Fitting a minibinder to a RES/Xre antitoxin

This site posed a mixed chemical problem: exposed aromatic and aliphatic side chains lay among charged groups and open backbone, so a binder had to cover greasy surface without stranding polar atoms. The target was the antitoxin of a type II RES/Xre toxin-antitoxin system from Agriterribacter sp., or possibly one domain of it. All structures and effects of sequence changes were inferred from computer predictions, and none was measured.

Target: MKRKKKKPVKDKPEDFESKVEEPLAVYGNVHMLPVTDGFSYKKFEKIAAFAPFTQREWGAILHLSEKTLQRYARDNSFFEGIYADRILHIGELIDLGRETFTDMDAFYRWLKREKNILGIKLGFSALTSTKGIQLLIEEMDRIQQGIFI

Starting binder: SLIQAVINAYELYKDEPDYLIEVLVIYFKKMGVKETKEEIVRQLKKEAPPENFEEIKKIIKKVYKAL

A model of the two together, with the target as the first chain:
């Protein structure tokens, strides 16, 4: 029986992609992610809906080809933990962008422009690394709080 | 305070004036700043280091044009 991946319901045991997720303390509300569902393309879409990244840009962020992402979309595939972790990290960035910017177009222009933040040059490629994402989060925290040290 | 945030942002980003303007626009919009340009400039004259006042004033004028 091929599923659709188990999506839904599932007897989740056979769904152990064993290498999954995650310590609960890392995400704060990871308890809301059902273990048996994993991190499906549909869950990714809920996060992606808040950012106008193209599929090519998501491919760069996740280090996956566009063809792989297209297949995941078609099949509602499950992301392995390292990709799920990056998607959730980008979700944190997006949530902060929605709090910091009153205009989401301004947020996306800010993400894409080359900028020099505390001596470090950051542009779109910052989104392709954990450190780059964290530096952008920290800059938005400074802007939002008005604490420029 | 709003004025101290402006002064501190200037000290952090003075070598990147276009980015400084962008940052202050984001911050002013986020905070819902109601003060006029003239009120901000008046407070800056009281609170900013005198040697920086004219440069910060130029930045503030550009910020208000971009709001």
């Amino acid at each position: 029986m091929k599923r659709k991946k188990k999506k839904p319901v599932k007897d989740k045991p056979e769904d152990f992609e064993s290498k999954v997720e995650e310590p609960l303390a890392v995400y704060g509300n990871v308890h809301m992610l059902p273990v048996t569902d994993g991190f499906s393309y549909k869950k990714f879409e809920k996060i992606a809906a808040f950012a106008p990244f193209t599929q090519r840009e998501w491919g760069a962020i996740l280090h996956l080809s566009e063809k792989t992402l297209q297949r995941y979309a078609r099949d509602n595939s499950f992301f392995e933990g390292i990709y799920a972790d990056r998607i959730l990290h980008i979700g944190e960035l997006i949530d902060l962008g929605r709090e910091t910017f009153t205009d989401m177009d301004a947020f996306y222009r800010w993400l894409k422009r080359e900028k020099n933040i505390l001596g470090i040059k950051l542009g779109f490629s910052a989104l392709t690394s954990t450190k780059g994402i964290q530096l952008l989060i920290e800059e938005m925290d400074r802007i939002q709080q008005g604490i420029f040290i | 305070s709003l004025i101290q945030a402006v002064i501190n942002a200037y000290e952090l980003y003075k070598d990147e004036p276009d980015y400084l303007i962008e940052v202050l626009v984001i911050y002013f919009k986020k905070m819902g700043v109601k003060e006029t340009k003239e009120e901000i400039v008046r407070q800056l004259k009281k609170e900013a280091p005198p040697e920086n006042f004219e440069e910060i004033k130029k930045i503030i004028k550009k910020v208000y044009k971009a709001l």

The binder had 67 residues, so every residue numbered 99 or higher below belongs to the target. Each variant was made from, and compared with, the best design so far, which I call the working design.

The first variant was L12Y/Y19R/E22D. On binder helix 1, L12 lay against L118, F148 and I149. On helix 2, Y19 hydrogen-bonded to W110 and E139 and touched R113, K115 and I117, while E22 formed a salt bridge with R113. The variant was predicted to bind far less strongly. No reliable pose emerged, and the three substitutions could not be judged separately.

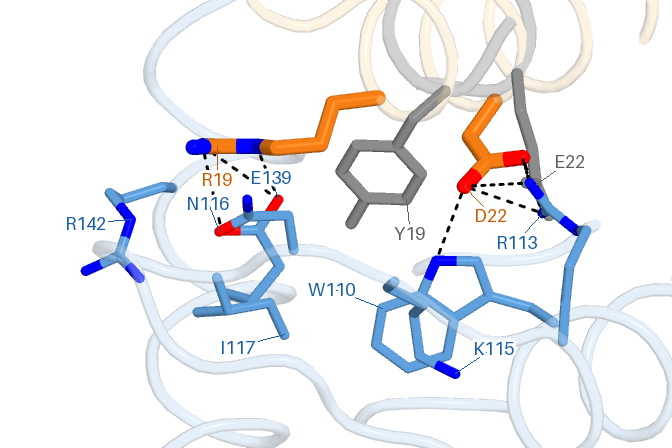
Y19R and E22D near target W110, R113 and E139, with old side chains gray, new ones orange and target residues blue. Each close-up shows one of several predicted models, with close polar atoms joined by dashes; the text goes by what most predictions agree on, which may be fewer bonds.

E22R reversed the charge of the binder's salt-bridge partner for R113. Predicted binding deteriorated sharply, and the model found no convincing placement. An attraction had presumably become a repulsion between two arginines.

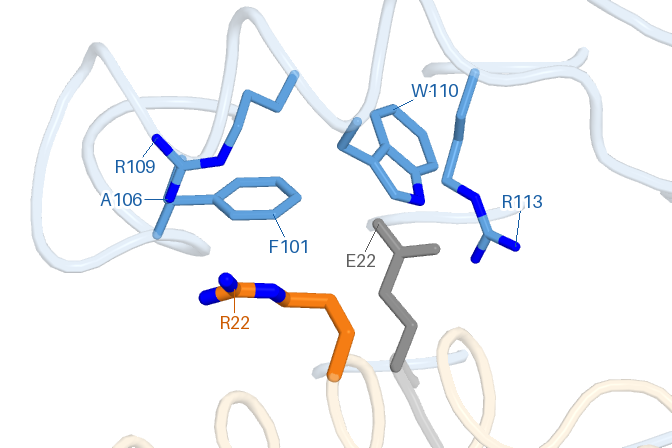
E22R beside target R109, W110 and R113.

I26F changed a helix 2 residue that rested on T100, F101 and I143. The computed result was a loss relative to the working design. The phenylalanine reached only F101, and neighbouring Y27 came off I143. A rigid ring probably fitted this patch less well than a compact branched chain.

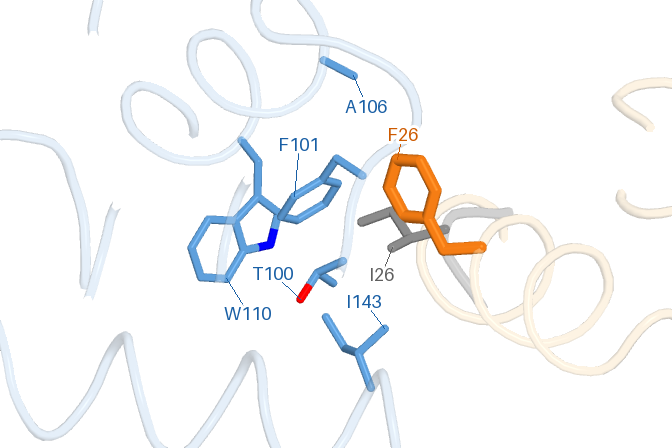
I26F with target T100, F101 and I143.

Y19V removed the ring and hydroxyl that engaged W110 and E139. In the model, this variant seemed to bind less strongly. Valine touched W110 and R113, but the binder shifted. Y13 gained a hydrogen bond to W110 and D15 a salt bridge to R113, while E22 lost its bridge and K30 its bond to the E99 backbone. The tyrosine had apparently helped set the binder's position.

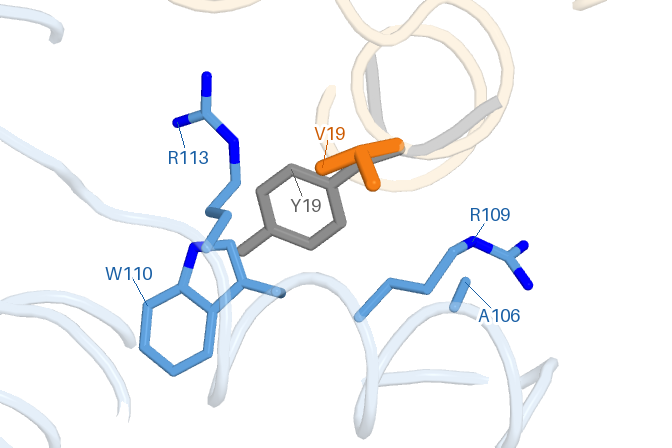
Y19V near target W110 and R113, with the old binder laid onto the new pose.

N8G/A9L/E22I altered two helix 1 residues touching F148, along with the acid paired with R113. Modelled binding fell steeply, leaving no dependable pose. Glycine can destabilize a helix and isoleucine cannot form a salt bridge, but no single cause was isolated.

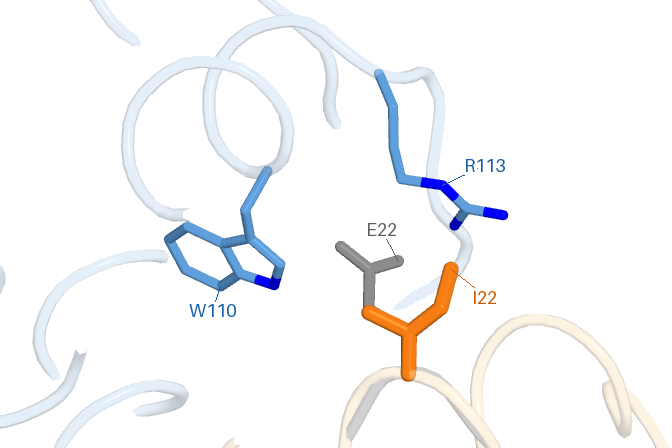
E22I near target W110 and R113, with the variant laid onto the earlier pose.

Y13K/Y19I/E22I replaced Y13, which hydrogen-bonded to E139 and touched F148, together with the same two helix 2 partners of W110 and R113. The prediction was a large loss, with the binder's placement unresolved. Removing both hydroxyls and the acid probably stripped too much of the polar network.

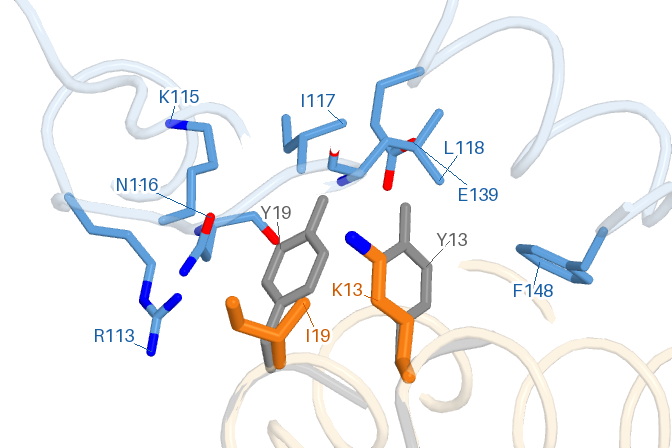
Y19I and Y13K near target R113, E139 and F148, with the variant laid onto the earlier pose.

Y19K put a flexible cation where tyrosine had bridged W110 and E139. It appeared to bind far less strongly in the model, which gave no trustworthy pose. Lysine might in principle pair with E139, but it lacks a ring and would bring positive charge near R113 and K115.

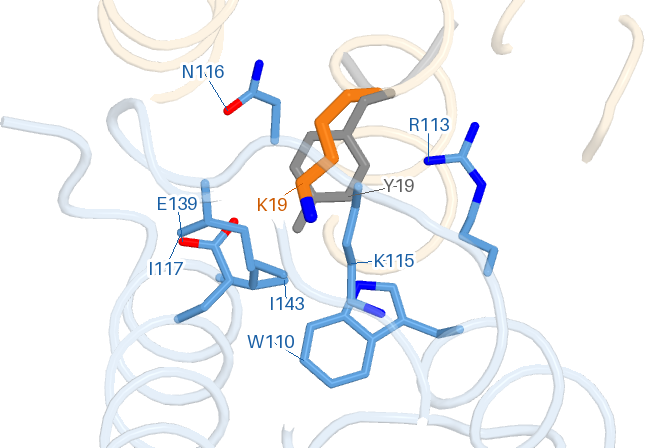
Y19K among target W110, R113, K115 and E139, with the variant laid onto the earlier pose.

A9W enlarged a small helix 1 side chain facing F148. Predicted binding deteriorated. The indole lay on E139, R142 and I143 instead, and although E16 gained a hydrogen bond to N116, V23 lost contact with F148. The added bulk may have disturbed the packing around that target ring.

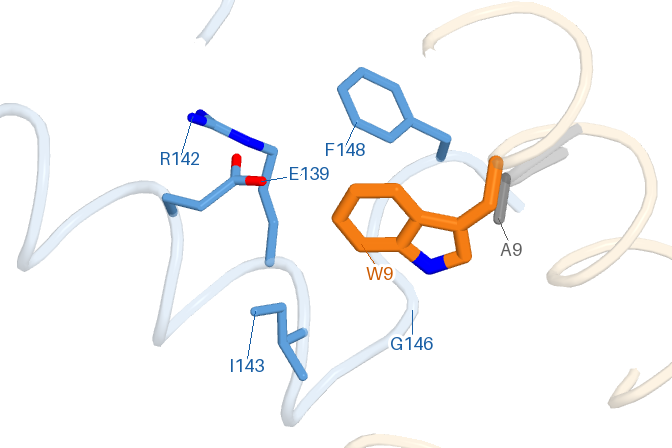
A9W with target E139, R142, I143 and F148.

N8S/Y19E/K29Y changed binder residues that touched F148, the W110/E139 pair and T102, respectively. The computed result was a heavy loss, without a credible pose. Putting an acid near E139 was a plausible cause, though the other substitutions could have contributed.

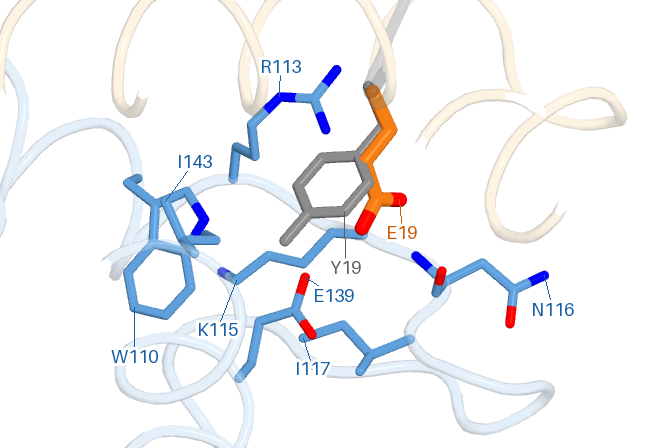
Y19E near target W110, R113 and E139, with the variant laid onto the earlier pose.

E16Q neutralized a residue in the binder's loop that leaned on N116. This variant was predicted to bind far more strongly and became the working design. Glutamine kept the contact and added a hydrogen bond to the N116 backbone. Its amide can donate a hydrogen bond, which a charged carboxylate cannot, and that may explain the gain.

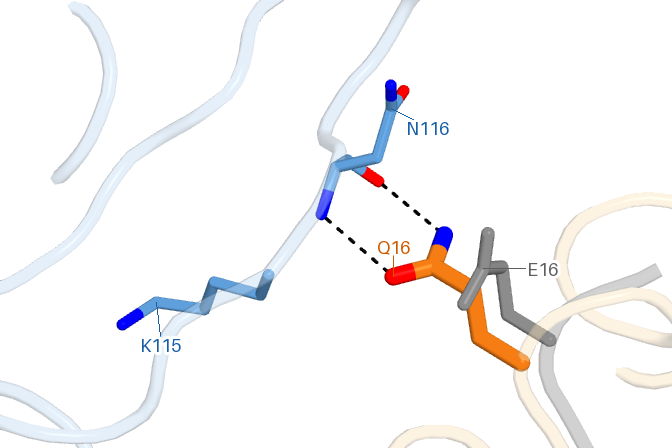
E16Q beside target K115 and N116.

V23Q made a polar residue of the helix 2 valine nestled against I143 and F148. Modelled binding dropped drastically, and no clear pose remained. Burying an amide against two hydrophobic side chains was probably costly.

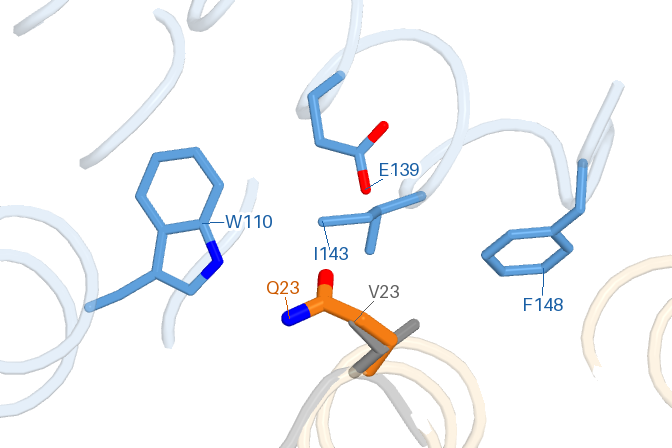
V23Q with target I143 and F148.

L12F changed the leucine that, in the working design, touched F148 and I149. The prediction was a gain, and the substitution was carried forward. Phenylalanine kept both partners and also reached L118 and R142, while Y13 settled against F148. The broader ring seemed to cover this patch better, even though A5 left G146.

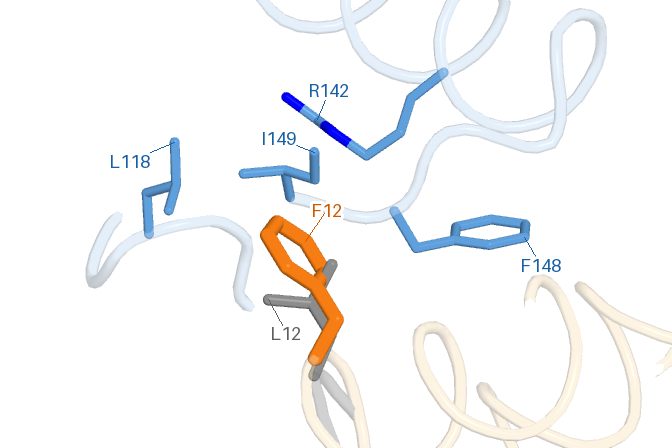
L12F among target L118, R142, F148 and I149.

A5V/F12L/I26F changed an alanine that only grazed G146 and F148, the ring just installed against L118, R142, F148 and I149, and the isoleucine on T100, F101 and I143. Binding looked far weaker in the model. V5 packed against G146 and F148, but L12 held only F148, and F26 touched F101 and A106 while Y27 again lost I143. The earlier single substitutions made positions 12 and 26 the likely culprits.

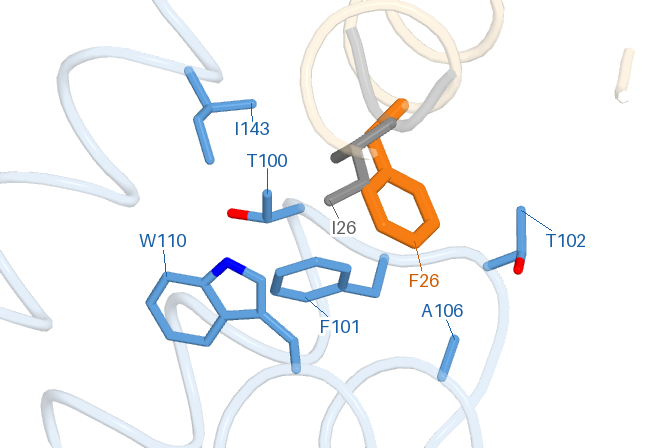
I26F with target F101, A106 and I143.

E11L/K30Y/M31Q replaced two residues with no steady target contact, E11 and M31, plus K30, which hydrogen-bonded to the E99 backbone and touched Q144. Predicted binding improved, and all three joined the working design. Y30 hydrogen-bonded to E99 and lay against E99, T100 and Q144, and Q31 bonded to the Q144 backbone. L11 stayed clear of the target. Better anchoring of helix 2 was a reasonable explanation, but the credit could not be divided.

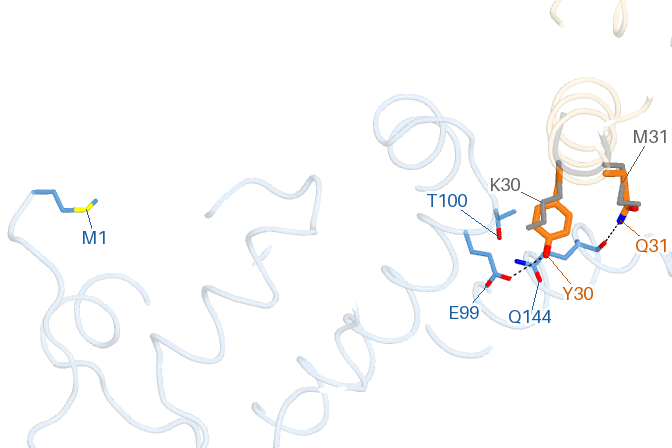
K30Y and M31Q with target E99, T100 and Q144.

F12Y added a hydroxyl to the ring contacting L118, R142, F148 and I149. The computed result was roughly parity, so the working design kept phenylalanine. Tyrosine held all those partners except L118, suggesting that the ring mattered and the hydroxyl added little.

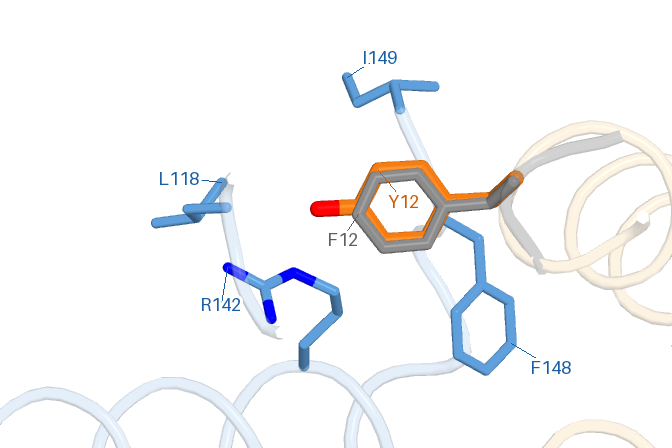
F12Y with target L118, R142, F148 and I149.

Y19W offered a larger aromatic in place of the tyrosine bonded to W110 and E139. It was predicted to bind much less strongly. Tryptophan still bonded to E139 and packed on W110 and I143, but lost the W110 hydrogen bond and the contacts with R113, K115 and I117. E22 also stopped packing against W110 and R113. The position evidently needed tyrosine's particular shape and hydroxyl, which can both donate and accept.

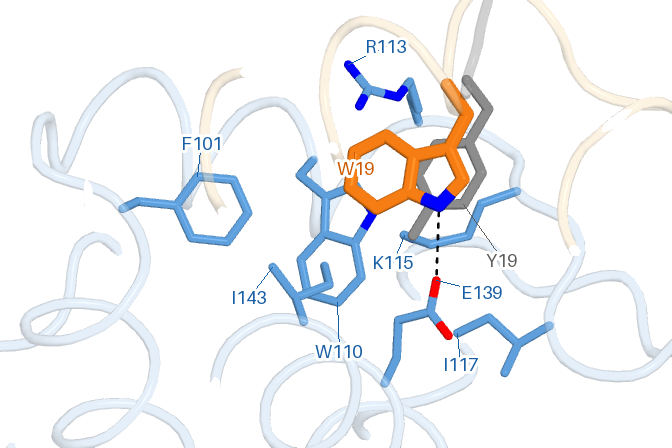
Y19W among target W110, R113, E139 and I143.

A9I/D18S/Y30L changed the alanine on F148, an aspartate that just brushed R113, and the tyrosine spanning E99, T100 and Q144. Modelled binding deteriorated greatly. I9 still touched F148 and S18 hydrogen-bonded to R113, but L30 retained only Q144. V23 also lost F148, and F12 lost L118. Crowding at position 9 and the missing tyrosine may both have contributed.

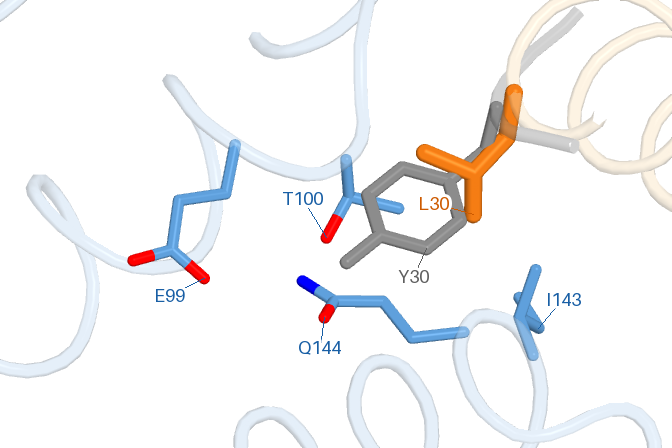
Y30L with target E99, T100 and Q144.

A9L, this time alone, lengthened the side chain facing F148. The prediction was a loss against the working design. Leucine lay on G146 and I147, and F12 exchanged F148 and I149 for I147. As with tryptophan, a larger residue here seemed to disrupt its neighbours' packing on the target's tail.

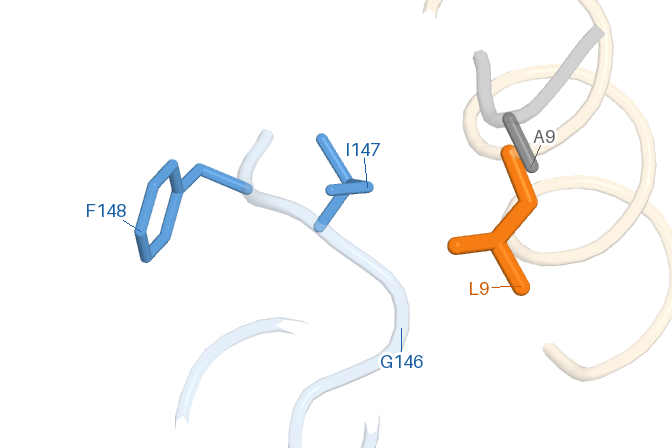
A9L with target G146, I147 and F148.

N8V replaced an asparagine that by now scarcely reached F148. In the model, the variant seemed to bind less strongly. Valine did pack on F148, and I26 and Y27 gained contacts, but F12 lost R142, Y13 its packing on E139, and Y19 its contact with I117. These mixed changes did not clearly explain the loss.

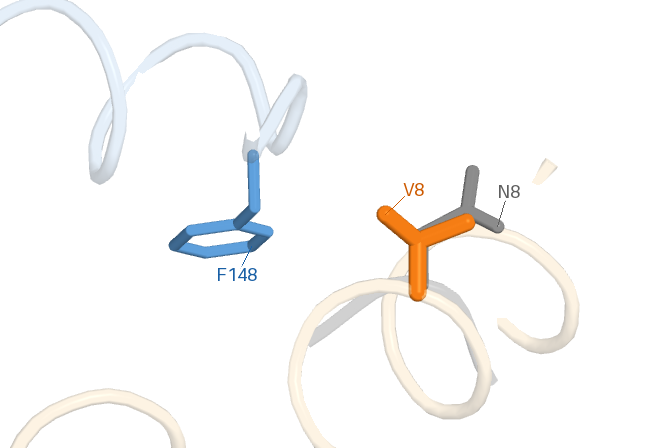
N8V beside target F148.

The best design overall carried E11L/L12F/E16Q/K30Y/M31Q. It had a confidently modelled interface and was predicted to bind far better than the starting binder.

Final binder: SLIQAVINAYLFYKDQPDYLIEVLVIYFKYQGVKETKEEIVRQLKKEAPPENFEEIKKIIKKVYKAL

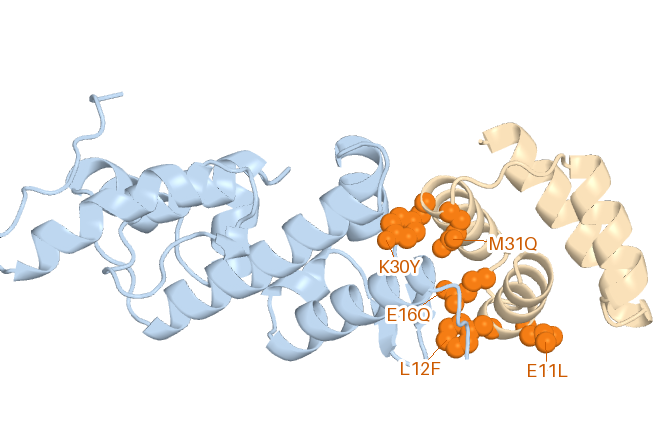
The final complex, with the target pale blue, the binder pale orange and side chains that differ from the start as orange spheres.

The predictions favored a polar centre, with binder Y19 bridging W110 and E139, Y13 also bonding to E139, and an acid at position 22 facing R113. Beside it, they favored closely fitted hydrophobic residues: an aromatic at 12 over F148 and I149, a small alanine at 9, valine at 23 against I143 and F148, and isoleucine at 26 on F101 and I143. At the edges, they favored glutamine at 16 for the N116 backbone and, with evidence only as a group, Y30 and Q31 for E99 and Q144. They argued against replacing Y19, putting a positive charge at 22 or a polar side chain at 23, and adding bulk at 9 or 26, where new contacts came at the expense of existing ones.